Interviewer: The target is a bacterial FkbM family methyltransferase: MHFKYAFKDFLNRLRGKKRHGPVSPGHFELALDLARVRNKVLAEPDPQIKAFLLFAFSFGAISKSQIFQDAFVQWALNGKRDGFFCDFGATNGEFLSNSHALESHFGWSGICAEPATSWHEDLHRNRPNAKIETRCVWARSGEKLTFSESASRELSTLTQFEDSDSHARRRRGAKNYQVETISLNDMLEQHGAPEQFDYLSIDTEGSELDILKAFDMTRWRPAVITVEHNYTANRKVIHDLLVAAGYRRVLPEVSLFDDWYIEGRVELPV

The starting binder is a 72-residue minibinder: MRRRRRMSRAEREKRIETALKLLDDDDDDDDDDDDGSKKSRAKLLLALVMLASYYVNIVADDDDEEEEEEEE

Folding the sequences together gives this model.
């Protein structure tokens, strides 16, 4: 069966050219292909994977996250409204955001933390109702770290990279500058977060373990934690730390470069 | 009022790249493992759901832009 090639052809048509006139036959083809995808998910024998992927399929209309972290939060919390998030690595507040849909569609409030100065103007514009934290979340407050702002420049360069070589990164260079630190504990307190808040999204460049070791999980109890491991050795250490704090990992088959955790008292729909 | 700016070309390309990597990984997986088969199947389904969902958003944004242009 040539399913992979047929679906890639479908994707290329969606990227496609201007439609023929005001009515496009592409909408009928899209509806058929969506029905095919839904039918394949319905055939999944694992009921938890099936239930989540069906939810994510519907949630995709409003999702902004890269791998459905926002859908997972809503699925795990049974469509909760008016929750509270703490979102690290918020970028411009929209780009692959784990929290944007929670705020805009479910009335959530929360903290967007982003130390990179190049994002701050857009973040304030795009998330005017979120609490914006520009200090770098770390193990301790009041220190100075050297921050390397290269990730967004690499993404921009990589978009244009189709015509350039491996030296483009060196020519543009990384911007290095000092940032003030704040611990996760102090940030939550200073912004008035509830002690039992709903979602902690941890997507930092390797500091995840240091942040979590310093985090007082007896006081602060997010219902859902998503943490990027990017296949590093810290994945196991973070897992052991969170399990010891009463969290359990769920849906490892679909969380890819993340691990997704729920607080032990959270009851999943399936 | 001006509609929100839709997802940038870089954002669309990143989401598509993520999903396409999952499809290529599934081609490399053998069915020798029962647990591996479940993971491979789940990754394939996730990739399909991601691609369908993200492309629905792109098509919807394009249609809205065409309607605005026709009204103007």
């Amino acid at each position: 069966m040539h399913f992979k090639y047929a679906f890639k052809d479908f994707l290329n048509r969606l990227r496609g050219k201007k439609r023929h006139g005001p009515v496009s036959p592409g909408h009928f083809e899209l509806a058929l292909d969506l029905a095919r995808v839904r039918n394949k998910v319905l055939a999944e024998p694992d009921p938890q994977i099936k239930a989540f992927l069906l939810f994510a399929f519907s949630f995709g209309a409003i999702s902004k996250s890269q791998i459905f972290q926002d859908a997972f939060v809503q699925w795990a919390l049974n469509g909760k409204r008016d929750g509270f998030f703490c979102d690290f690595g918020a970028t411009n507040g929209e780009f692959l955001s784990n929290s944007h849909a929670l705020e805009s569609h479910f009335g959530w409030s929360g903290i967007c933390a982003e130390p990179a100065t190049s994002w701050h103007e857009d973040l304030h514009r795009n998330r005017p109702n979120a609490k914006i934290e520009t200090r770098c979340v770390w193990a301790r407050s009041g220190e100075k770290l050297t921050f390397s702002e290269s990730a967004s420049r690499e993404l921009s360069t990589l978009t244009q990279f189709e015509d350039s070589d491996s030296h483009a990164r060196r020519r543009r260079g990384a911007k290095n500058y000092q940032v003030e630190t704040i611990s996760l504990n102090d940030m939550l307190e200073q912004h008035g977060a509830p002690e039992q808040f709903d979602y902690l999204s941890i997507d930092t460049e390797g500091s995840e373990l240091d942040i979590l070791k310093a985090f007082d999980m007896t006081r602060w109890r997010p219902a859902v934690i998503t943490v990027e491991h990017n296949y590093t050795a810290n994945r196991k250490v973070i897992h052991d730390l969170l399990v010891a704090a009463g969290y359990r990992r769920v849906l490892p088959e679909v969380s890819l470069f993340d691990d997704w955790y729920i607080e032990g008292r959270v009851e999943l729909p399936v | 009022m001006r509609r929100r700016r839709r997802m940038s070309r870089a954002e669309r390309e990143k989401r598509i790249e993520t999903a396409l990597k999952l499809l290529d990984d599934d081609d490399d997986d053998d069915d020798d493992d029962d647990d591996g088969s479940k993971k491979s199947r789940a990754k394939l389904l996730l990739a399909l759901v991601m691609l369908a969902s993200y492309y629905v958003n792109i098509v919807a944004d394009d249609d809205d832009e065409e309607e605005e242009e026709e009204e103007e």

How does it sit?

Designer: Its second helix lays L45, L46, V49 and M50 against a hydrophobic target surface that includes L53, F57 and F68. Binder K38 and R41 form salt bridges with target acids, while the first helix reaches target Q66, F95 and L96. Every structure and outcome here is computed, not measured.

Interviewer: The first step makes two binder replacements, R41Q and A52V. R41 pairs with target E44, and A52 rests on target F57. Can this variant out-bind the start in the predictions?

Designer: No, it falls short. The pose shifts, Q41 has no steady contact, and V52 meets target L34 and V37. Either the lost charge pair or the added bulk could be responsible.

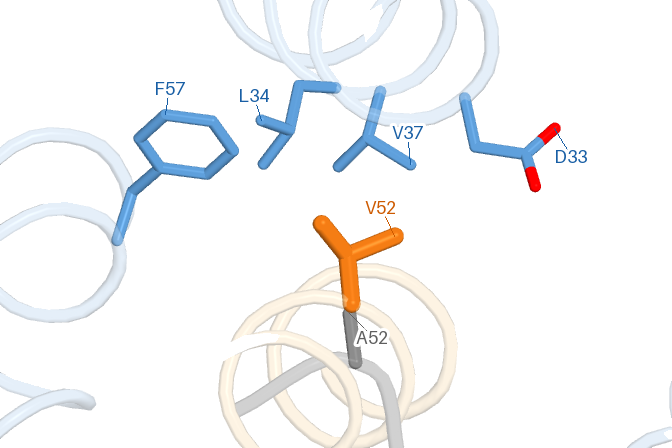
A52V with target D33, L34, V37 and F57, showing the old side chain in gray, the new in orange and the target in blue. Only one of the repeated predictions is pictured each time, with dashes for its possible hydrogen bonds; some don't hold up in repeat predictions, and the text doesn't count them.

Interviewer: R15 grazes target S63, K64 and S65, while E66 has no steady partner. Is predicted binding lower or higher after R15Y and E66D?

Designer: Neither; essentially the same. Y15 brushes target S65, Q66 and F68, D66 stays free, and binder R5 gains a salt bridge to target E94. Trading glancing contacts seems to matter little.

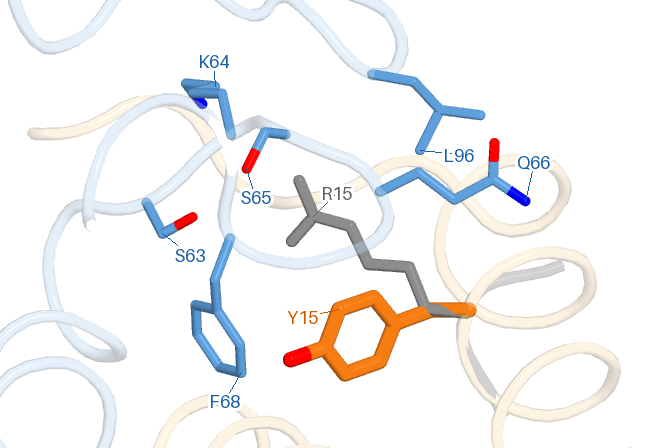
R15Y with target S63, K64, S65, Q66 and F68.

Interviewer: L44 skims target F3, and Y55 lies against target L14. Is the L44V, Y55F variant worth pursuing?

Designer: Not for binding; the prediction is about unchanged. V44 loses its light contact, and F55 settles on target F10 and L30. The tyrosine hydroxyl appears dispensable.

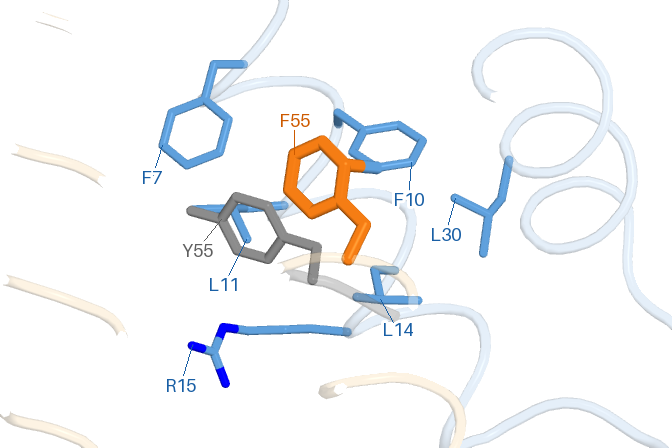
Y55F with target F10, L14 and L30.

Interviewer: Next come L22W and Y55N. L22 contacts target L256, and Y55 again starts on L14. Is this expected to out-bind the running best?

Designer: No, it does worse. W22 reaches target I67, L256 and F257, and N55 touches L30. Tryptophan may fit awkwardly, or short, polar asparagine may cover the hydrophobic surface poorly.

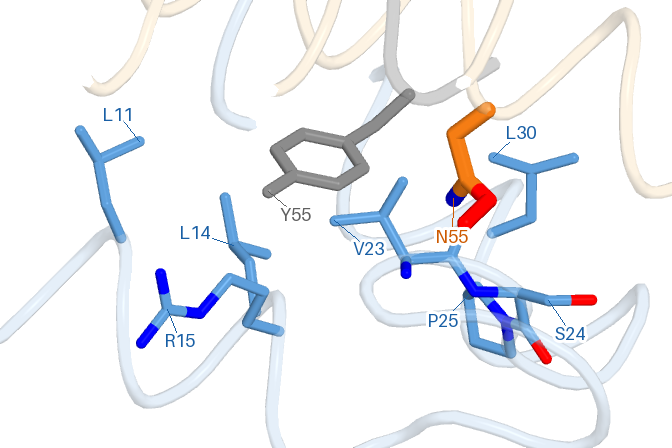
Y55N with target L11, L14 and L30.

Interviewer: K43 lightly touches target E253 and L256, and L48 sits against F3, F7 and V37. Which way does modelled binding move after K43N and L48W?

Designer: Lower. N43 keeps those light contacts, while W48 meets target F10, L14, V37 and K40. Binder L46 loses target L53, so the large ring may disturb the helix's seating, though it isn't tested alone.

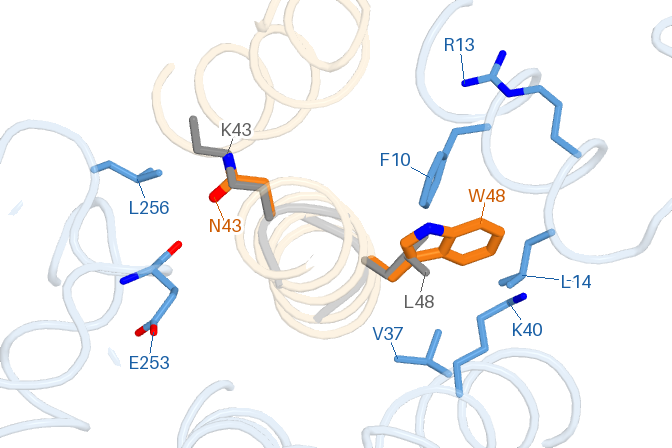
L48W and K43N with target F10, L14, V37, K40, E253 and L256.

Interviewer: T18 hydrogen-bonds to target Q66, and L46 nestles among L53, F68, V254 and L256. Is T18S with L46W worth pursuing?

Designer: No, it is predicted to bind far worse, with no reliable placement on the target. Serine retains a hydroxyl, so my stronger suspicion is that tryptophan overfills leucine's space.

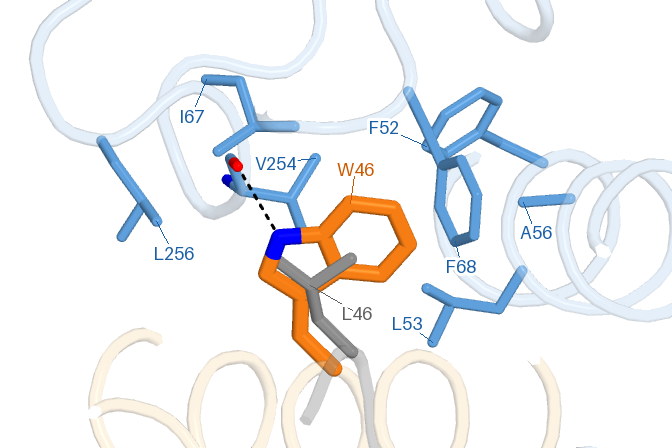
L46W with target L53, F68, V254 and L256.

Interviewer: E11 leans on target F95, and D63 barely reaches H27. Can E11D with D63N beat the running best in the model?

Designer: No, it ties. D11 keeps F95 and hydrogen-bonds to the backbone of target L96, while N63 still grazes H27. These conservative replacements probably change too little to matter.

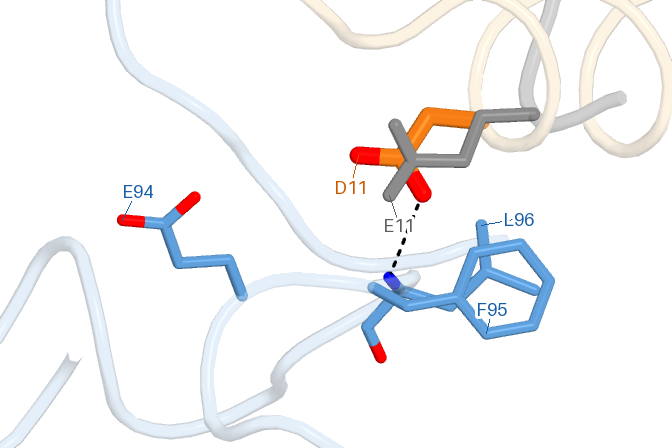
E11D with target E94, F95 and L96.

Interviewer: I16 just brushes target R15, as N57 does target G60 and A61. Is predicted binding lower or higher after I16L and N57L?

Designer: Higher, so both carry forward into the running best. L16 rests on target F3, L57 keeps its light contacts, and binder M7 gains target K64. Better hydrophobic contact may help, as may leucine's preference for helices, but neither replacement can be credited alone.

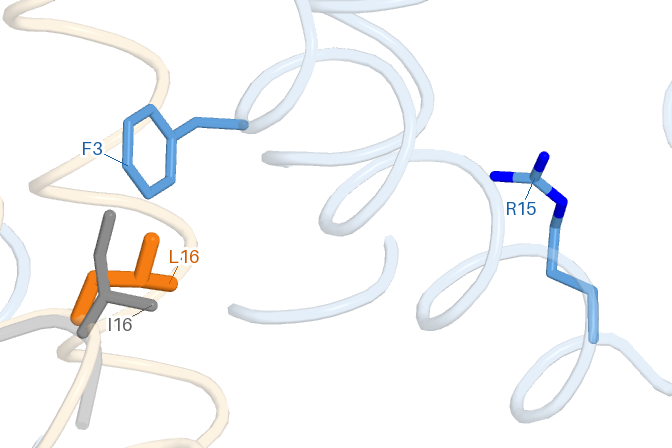
I16L with target F3 and R15.

Interviewer: R4 has no stable contact, and M50 lies on target I67 and F68. Are R4N and M50S worth pursuing?

Designer: No, computed binding is far worse. N4 remains free, and S50 hardly reaches F68. The pose shifts, and binder E11 and S53 lose hydrogen bonds to the target backbone. Small, polar serine probably cannot fill the space methionine leaves.

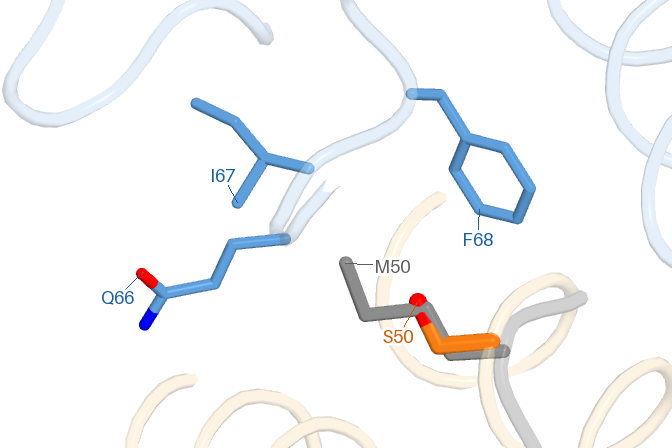
M50S with target Q66, I67 and F68.

Interviewer: Now L16A and V49A. L16 touches target F3, and V49 fits against A56, F57 and F68. Might this variant out-bind the running best?

Designer: No, the prediction falls far short and gives no dependable pose. Both replacements remove hydrophobic bulk. V49's central location makes it the likelier cause, though that is an inference.

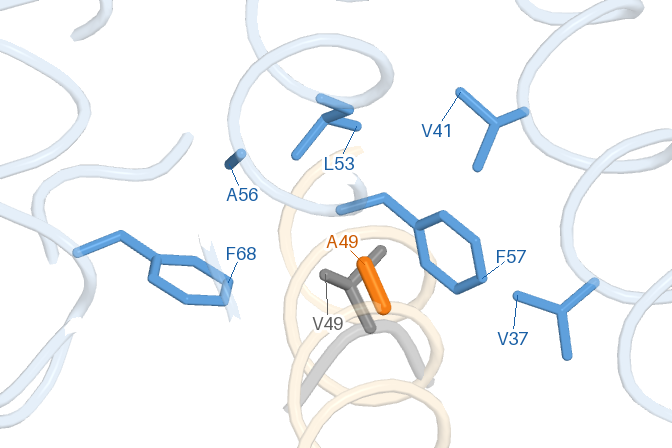
V49A with target A56, F57 and F68.

Interviewer: K14 contacts target Q66 and L96. K38 touches target I49 and forms salt bridges with D46 and E253. Where does expected binding go after K14A and K38L?

Designer: Lower. A14 keeps only L96, and L38 only E253. Leucine cannot pair with the acids, a plausible cost, but binder M7 and E11 also lose contacts near the shortened position 14.

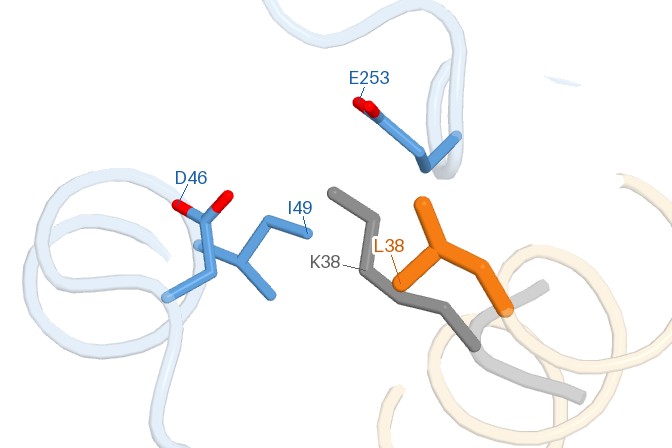
K38L with target D46, I49 and E253.

Interviewer: K39 skims target E253, while R41 pairs with E44 and rests on P45. Is K39Q with R41Y worth pursuing?

Designer: No, it binds far worse in the model. Q39 still skims E253, Y41 only grazes target K40 and E44, and binder K38 loses its bridge to E253. Both variants lacking R41 do worse, suggesting its charge matters, although each carries another replacement.

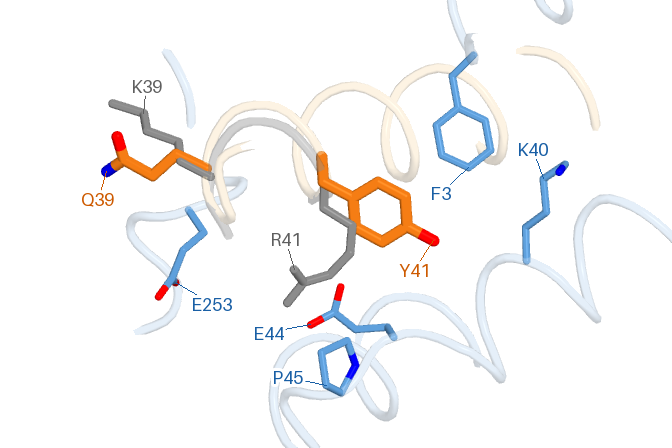
R41Y and K39Q with target K40, E44, P45 and E253.

Interviewer: In the running best, E11 pairs with target K64, contacts F95 and L96, and hydrogen-bonds to L96's backbone. K43 grazes target E253 and L256. Can E11A with K43R bind better in the predictions?

Designer: Yes, it can, and both join the running best. A11 keeps F95 and L96 without the polar bonds, and R43 lies against L256. Binder R5, K39 and L57 gain contacts with target K64, E253 and A61, respectively. Alanine may suit that hydrophobic patch better than an acid, or arginine's reach may help.

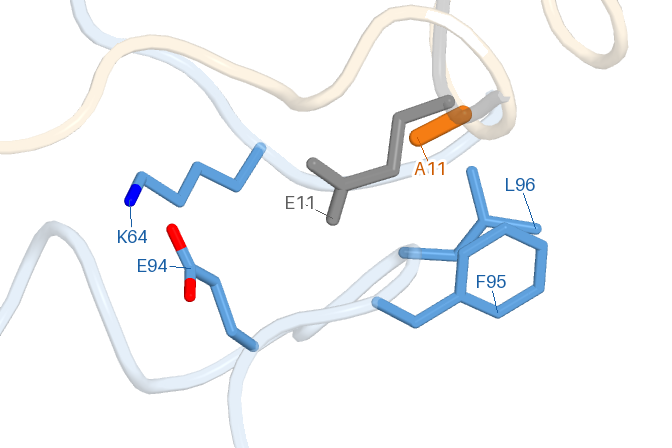
E11A with target K64, F95 and L96.

Interviewer: R5's backbone hydrogen-bonds to target K64, and Y55 now rests on L30. Is computed binding lower or higher after R5N and Y55K?

Designer: Neither; about the same. N5 only brushes target K64 and H105. K55 contacts target F10 and L30 and forms a salt bridge with D33. Its long carbon chain may stand in for the ring, with no evident net gain from the charge.

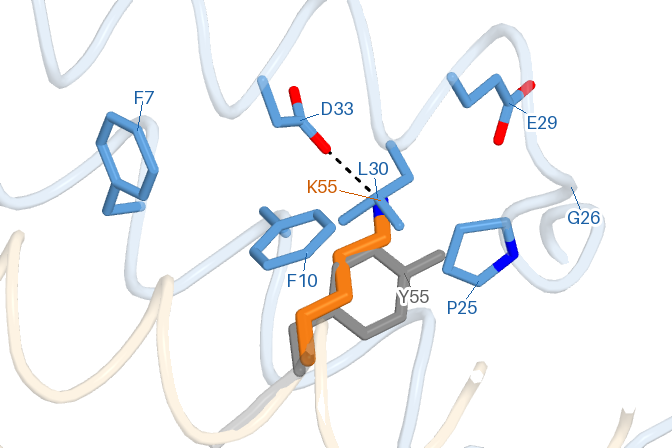
Y55K with target F10, L30 and D33.

Interviewer: A52 sits against target V37 and F57, and A60 has no steady partner. Is the A52E, A60L variant worth pursuing?

Designer: No, it is predicted to bind worse. E52 meets target L34 and F57, and L60 barely reaches A61. Binder V56 loses target L30, and D63 its hydrogen bond to H27. Both variants that enlarge position 52 do worse, hinting at limited room, and a charge probably suits those hydrophobic neighbours poorly.

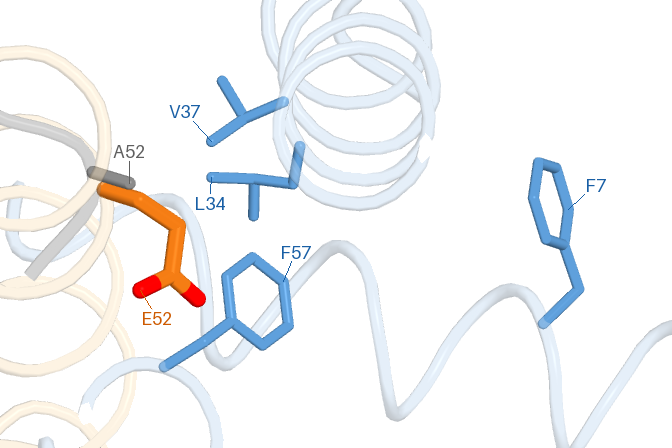
A52E with target L34, V37 and F57.

Interviewer: Which design comes out best overall?

Designer: The one carrying E11A, I16L, K43R and N57L, predicted to bind far better than the start, with a confidently modelled interface: MRRRRRMSRAAREKRLETALKLLDDDDDDDDDDDDGSKKSRARLLLALVMLASYYVLIVADDDDEEEEEEEE

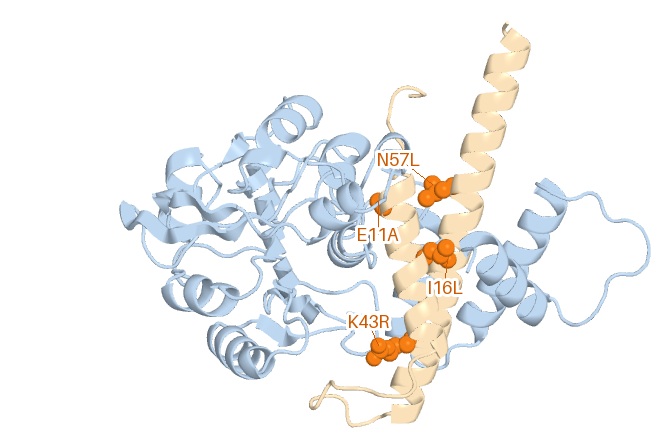
The final complex, with the target pale blue, the binder pale orange and side chains that differ from the start as orange spheres.

Interviewer: What does this target want from a binder?

Designer: The predictions favor a helix with medium-sized hydrophobic side chains, L45, L46, L48, V49 and M50, against target V37, L53, F57, I67 and F68, with a small residue at binder position 52. They also favor positive K38 and R41 facing target D46, E253 and E44.

At the edges, they favor binder A11 together with R43, and L16 together with L57. Position 55 tolerates an aromatic ring or lysine.

Because the replacements come in pairs, individual causes remain uncertain. Still, the predictions argue against tryptophan at 46 or 48, shrinking 49 or 50, enlarging 52, and removing the positive charge at 38 or 41.